The binder covered a largely basic surface on a NadR/Ttd14 AAA domain-containing protein from a marine sediment metagenome. A strand with accessible backbone ran through this site, bordered by a small nonpolar patch and by helices and loops rich in lysine and arginine.

Target sequence: MKQLTVNILGGRGVGKTTVAMHAVAELRWLGIPTALNRGIAKFWGEEPAIVSMRVYDGRAWTPHALAELCLDTLTFLVRRRKDYVYPPGIHPDLARQWNDFDEELENMMREGRVRYKSLPGVRASVPYIVKRICEGVGYDR

Starting sequence of the 84-residue minibinder: MDEEQIAYIRKLLEELAKEPNPEKAKELAKAVEEFVASLPSTPETENVMENVLELASFMIEEGMYPKELIDHLIDLMEKLVKLS

Modelled complex:
Amino acid sequence: MKQLTVNILGGRGVGKTTVAMHAVAELRWLGIPTALNRGIAKFWGEEPAIVSMRVYDGRAWTPHALAELCLDTLTFLVRRRKDYVYPPGIHPDLARQWNDFDEELENMMREGRVRYKSLPGVRASVPYIVKRICEGVGYDR
Amino acid sequence: MDEEQIAYIRKLLEELAKEPNPEKAKELAKAVEEFVASLPSTPETENVMENVLELASFMIEEGMYPKELIDHLIDLMEKLVKLS
Repeated sequence: MKQLTVNILGGRGVGKTTVAMHAVAELRWLGIPTALNRGIAKFWGEEPAIVSMRVYDGRAWTPHALAELCLDTLTFLVRRRKDYVYPPGIHPDLARQWNDFDEELENMMREGRVRYKSLPGVRASVPYIVKRICEGVGYDR
Repeated sequence: MDEEQIAYIRKLLEELAKEPNPEKAKELAKAVEEFVASLPSTPETENVMENVLELASFMIEEGMYPKELIDHLIDLMEKLVKLS
């Protein structure tokens, strides 16, 4: 199998960490060594990994920085659903900031010509993520 | 018209979600391909075009049409029109 770096990008609360954790579990059940890094946290010391998965909230501020981050990687952009339910009690200004950042991230991805696969942050997206990763590492069974 | 094509594609997806059908899946594939082909391929649109085709192909290949993926595909097609 070939080594593969996977980026999971998306705004706050879109479900990107949840889908990433489920994908890691499925890949490990298939016998594919997979490490997960959640951005600000270092790797947990799982060194011999075929898949290195990284979860970012998209704090890169330029299209160029995103292009460098995603170069030669498999990148998923997890989008906030139209029917997304914000946490109870969230301040309206904060909810607006989350929406503004969603759009800003997507615009920067497009301006940087980043190649990405767009998905919602839901369980139904996990099989798609796993399939694309399996294709990327050359896992055929 | 783009709106009519998108509405037709949503109708096919919803019918397939209710009752999977290989002939209707072929019709869906053709409709999605024709929709994408009718729009200009530019640096702003090419990745979204790929996402539309790949997500549709995934659902057809798996024979599964969950509502959340249907909605997402429609959103991508609407985004594609806006960028065109």

From the binder's third helix, N47 and N51 hydrogen-bonded to the target backbone around Y116 to S118, while several glutamates paired with target R115, K117 and K131. The fourth helix lay over target S118 to A124 and reached toward K82 and R110. All structures and outcomes described here were computed, and none was measured in an assay. Each round made one edit to the parent, the best design up to that point, and was ranked against it. Edited positions always belong to the binder.

In round 1, L69->K in the fourth helix ranked far worse. The leucine had rested against target P120 and A124, and with lysine the binder could no longer be placed on the target with confidence. Those nonpolar residues offer nothing to offset a buried charge, which probably explains the result, although there was no reliable new geometry to inspect.

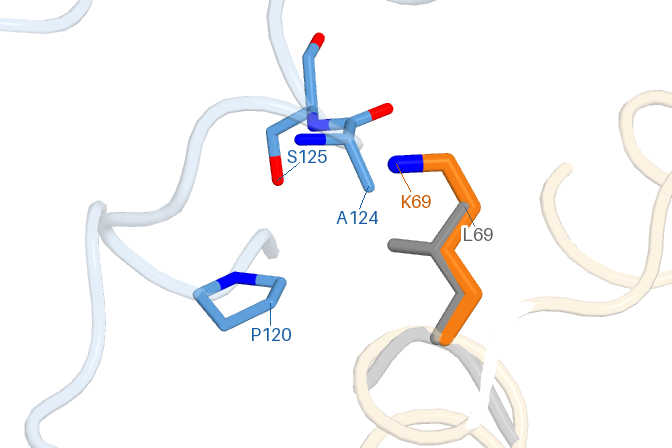
L69->K laid onto the parent's pose near target P120, A124 and S125, with the old side chain gray, the new one orange and target residues blue. Throughout, dashed lines are the polar contacts of just the one model drawn; a bond that most other predictions lack is treated as absent in the text.

Round 2 introduced F58->V in the third helix and also ranked far worse. The phenylalanine ring had spanned target P127, Y128 and K131, whereas valine reached only Y128. Elsewhere, binder E54 gained a salt bridge to target R132, and binder P43 and L83 lost touch with target R113 and R110, respectively. A short, branched side chain apparently could not replace the broad face of the ring.

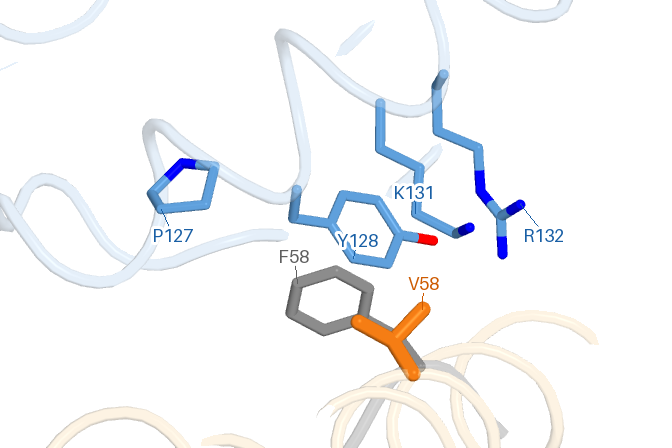
F58->V beside target P127, Y128, K131 and R132.

With L76->V in round 3, the design ranked far worse than the parent. Both residues merely grazed target S118 from the fourth helix, so the contacts did not explain the drop. Valine favors helices less than leucine and may have disturbed the binder's own packing.

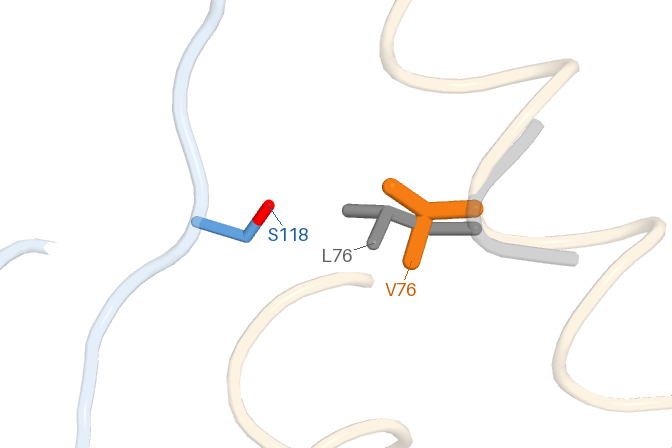
L76->V near target S118.

Round 4, E78->D, left the ranking about the same. Shortening this fourth-helix acid by one methylene reduced its salt bridge with target K82 to a marginal contact. The bridge seemed to contribute little, perhaps because binder D75 also paired with that lysine.

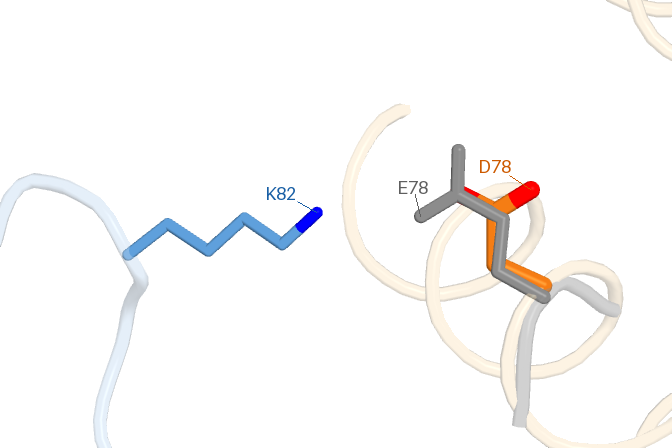
E78->D near target K82.

The edit in round 5, E68->I in the fourth helix, ranked far worse. Glutamate had lain against target V122. Isoleucine kept that contact and added target P120, but binder H72 lost its hydrogen bond to the backbone of target L119. The extra nonpolar contact may have come at the cost of the neighboring fit along the strand.

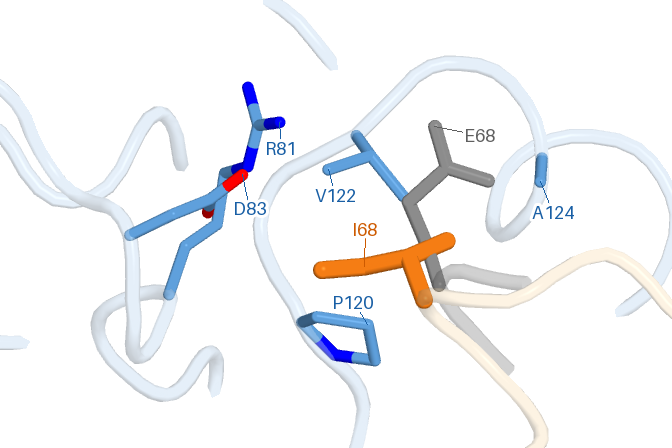
E68->I with target R81, D83, P120, V122 and A124.

In round 6, S84->A at the binder's C-terminus ranked better, and this design became the parent. Neither residue made a persistent contact with the target, and the adjacent binder L83 lost its contact with target R110. The interface thus offered no clear reason for the gain, though an effect on the end of the fourth helix was possible.

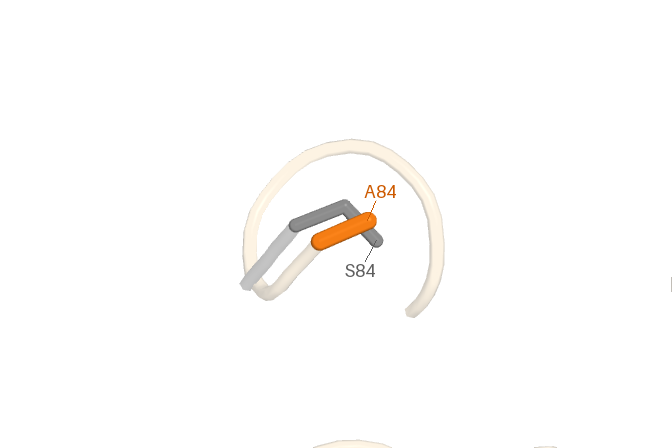
S84->A, with no target residue close enough to be drawn.

Round 7 tested E46->Q, which ranked level with the new parent. In that parent, this third-helix glutamate lay against target R115 and formed a salt bridge with it, while the neutral glutamine held no lasting contact. Binder E44 gained a bridge to target R113, which may have compensated, and binder E50 remained as a partner for R115.

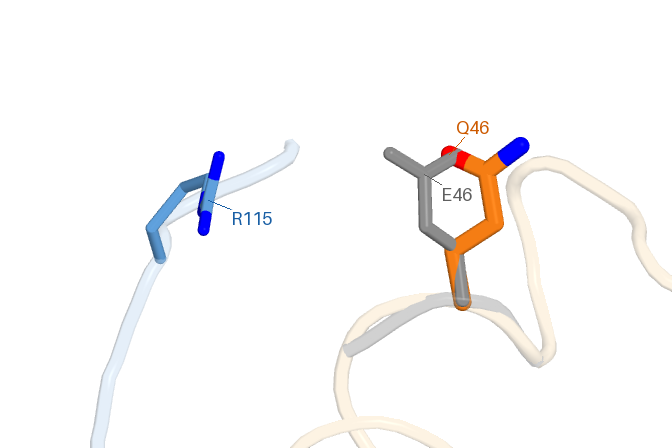
E46->Q near target R115.

H72->W, in round 8, made no clear difference to the ranking. From the fourth helix, histidine had contacted target R79, S118, L119 and P120, hydrogen-bonding to the S118 side chain and the backbone of S118 and L119. Tryptophan covered the same residues and also target R81, but of the hydrogen bonds it kept only that to the S118 backbone. The larger ring plausibly made up in surface contact what it gave away in polar bonding.

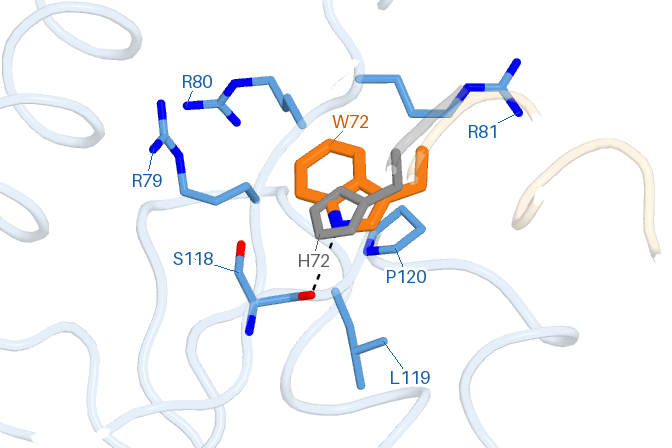
H72->W among target R79, R80, R81, S118, L119 and P120.

Round 9 lengthened a fourth-helix acid with D75->E and ranked worse. Aspartate had nestled against target K82 in a salt bridge; glutamate paired with target R79 instead. Since the charge was unchanged, the result suggested that reach mattered here, with the shorter acid better placed for K82.

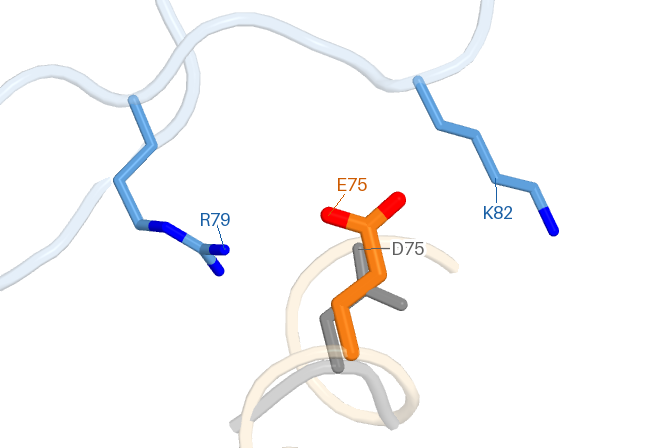
D75->E with target R79 and K82.

In round 10, P66->M ranked far worse. The proline, in the loop before the fourth helix, had sat against target A124, and the methionine variant yielded no dependable model of the complex. Proline restricts the backbone as well as supplying a compact nonpolar surface, so a flexible replacement may have cost both the contact and the shape of the loop.

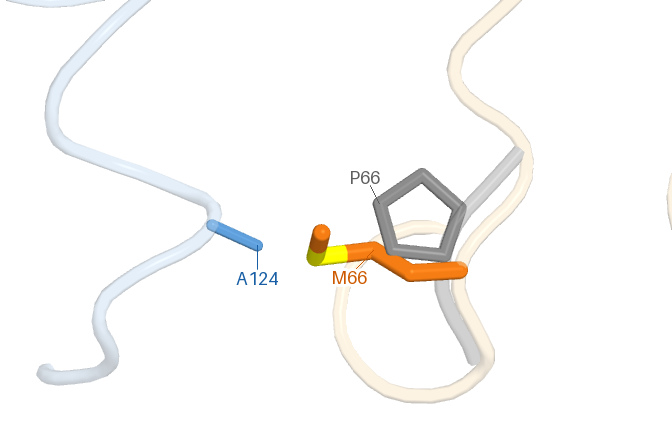
P66->M laid onto the parent's pose near target A124.

The design carrying N47->E ranked worse in round 11. Asparagine had leaned on target Y116 from the third helix and hydrogen-bonded to its backbone. Glutamate retained both kinds of interaction and added contact and a salt bridge with target R115, so the contacts alone did not account for the decline. A neutral amide, able both to donate and to accept hydrogen bonds, may suit this backbone better than a longer, charged group that is costly to remove from water.

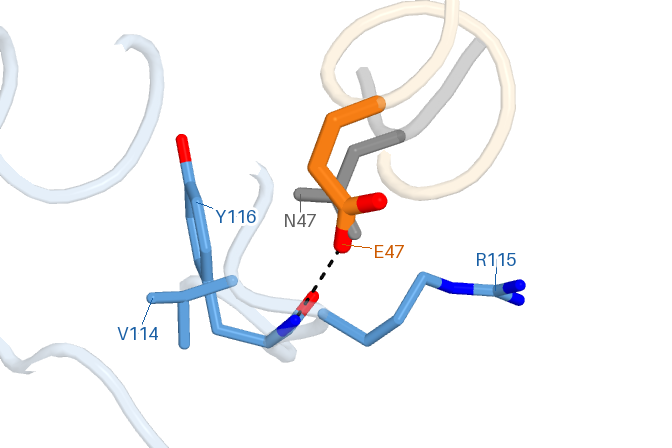
N47->E beside target V114, R115 and Y116.

Round 12 made the edit K79->H in the fourth helix, and it ranked better. The lysine had formed a salt bridge with target E106 but also lay close to the positive charge of target R110. Histidine only brushed E106 and no longer set a like charge beside R110. On this basic surface, relief from repulsion probably outweighed the lost bridge. The edit was carried forward with S84->A in the new parent.

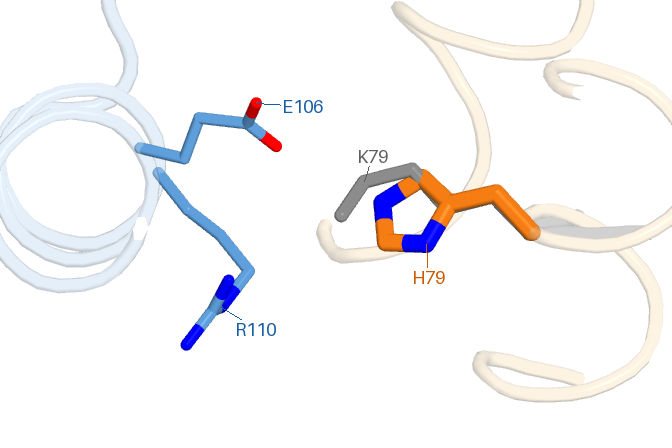
K79->H with target E106 and R110.

In round 13, E54->D in the third helix ranked on a par with that parent. Aspartate preserved the salt bridge to target K117, the hydrogen bond to target Y128 and a backbone hydrogen bond with target R132, adding a bridge to R132 and packing against Y128. Binder L55 and E62 gained packing against target Y128 and K131, respectively, but binder E61 lost its bridge to K131 and came near the like charge of target E135. These gains and losses appeared to cancel, and the edit was not kept.

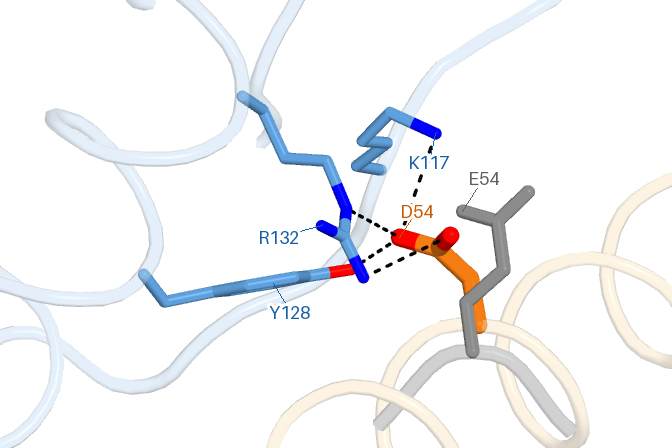
E54->D with target K117, Y128 and R132.

Round 14, E68->F, ranked worse. The ring maintained the contact that glutamate had made with target V122 and also reached target R81. As with isoleucine, a hydrophobic residue touched more of the target yet lowered the ranking. This position may favor a hydrated acid, whose charge would complement the basic surroundings even without a direct salt bridge.

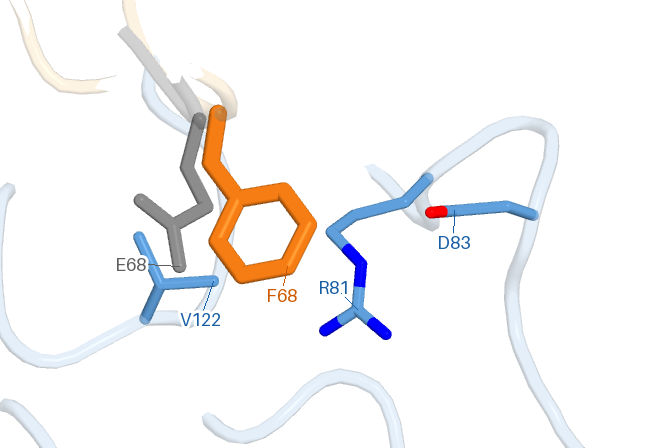
E68->F near target R81, D83 and V122.

N47->M followed in round 15 and ranked worse as well. Methionine lay along target R115 and Y116 but lacked the asparagine's hydrogen bond to the Y116 backbone. Glutamate had kept such a bond and still fallen behind, so the two results together pointed to a preference for a side chain that was short, neutral and polar.

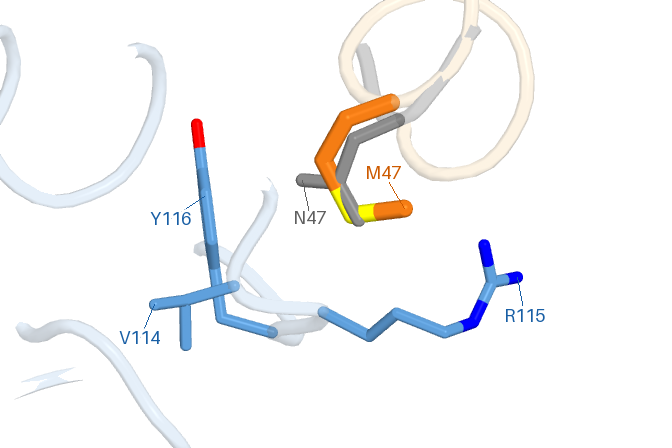
N47->M beside target V114, R115 and Y116.

The ranking was essentially unchanged by M64->F in round 16. Methionine, in the loop between the third and fourth helices, had no consistent target contact, whereas phenylalanine reached target A124. Binder P66 and L69 already touched that alanine, which may have left little to gain from covering it further.

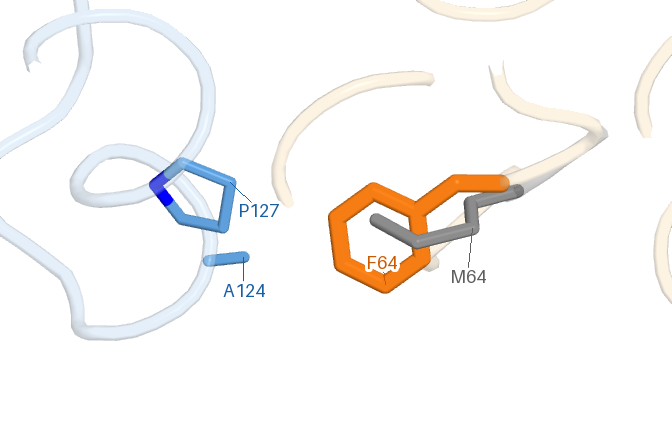
M64->F near target A124 and P127.

In round 17, L76->M ranked about the same as the parent. Leucine had made glancing contact with target R79 and S118, and methionine did so only with S118. Set beside the large drop with valine, this suggested that the position depended on a longer, helix-compatible nonpolar side chain, probably to support the binder's fold.

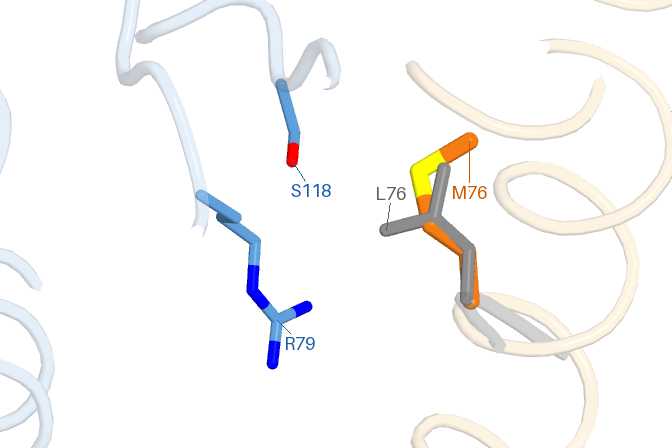
L76->M near target R79 and S118.

Round 18 introduced E78->W, which ranked neither better nor worse. The salt bridge with target K82 disappeared, and tryptophan found no stable partner on the target. Tolerance of both a shorter acid and a bulky aromatic implied that this position was peripheral.

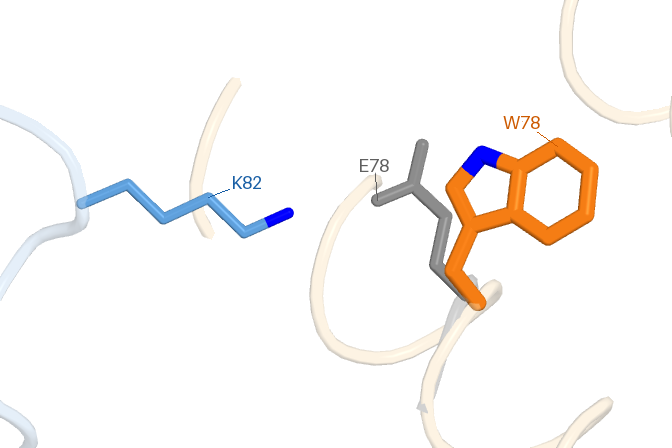
E78->W near target K82.

In round 19, the charge reversal E44->R ranked alongside the parent. Both side chains touched target R110 from the loop before the third helix, but arginine brought a like charge close to it. Unlike the apparent repulsion at binder position 79, this carried no evident cost, possibly because a loop residue could more easily turn its charge toward solvent.

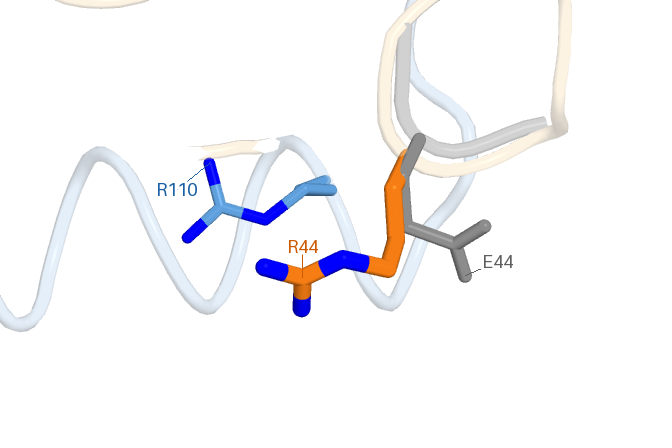
E44->R near target R110.

The best design overall was the one from round 12, which combined K79->H and S84->A. It ranked better than the starting design, and its interface was predicted with confidence.

Final sequence: MDEEQIAYIRKLLEELAKEPNPEKAKELAKAVEEFVASLPSTPETENVMENVLELASFMIEEGMYPKELIDHLIDLMEHLVKLA

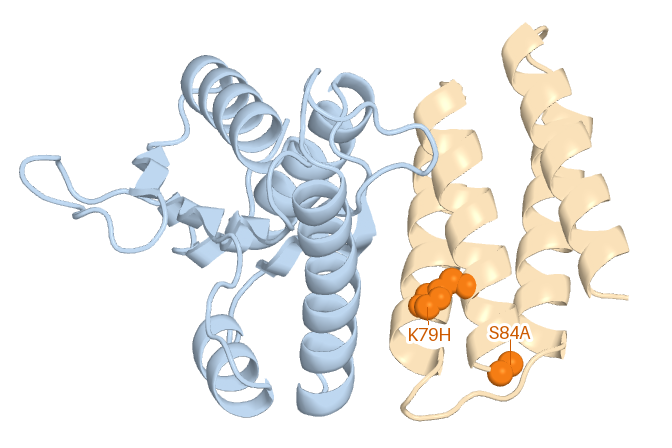
The whole final complex, with the target pale blue, the binder pale orange and the side chains of binder H79 and A84 as orange spheres.

Taken together, the predictions favored a binder with closely fitting nonpolar residues over the target's P120 to Y128 region: leucine at 69 against P120 and A124, proline at 66 against A124, and a broad aromatic ring at 58 across P127, Y128 and K131. Along the target's Y116 to L119 backbone, they favored a short neutral amide at binder position 47 and accepted either histidine or tryptophan at 72. Binder N51 also bonded to this backbone but was never varied. At binder position 76, leucine or methionine served despite scant target contact.

Around that core, the predictions preferred a short acid at binder position 75 facing target K82, glutamate over the hydrophobic residues tried at 68, histidine over lysine at 79 near target R110, and alanine over serine at 84. Binder positions 44, 46, 54, 64 and 78 tolerated the edits made there. The changes to avoid, on this computed evidence, were a charge in the nonpolar patch, valine at 58 or 76, loss of the loop proline, and longer side chains at 47 or 75. An added contact or salt bridge was not by itself a sign of better predicted binding.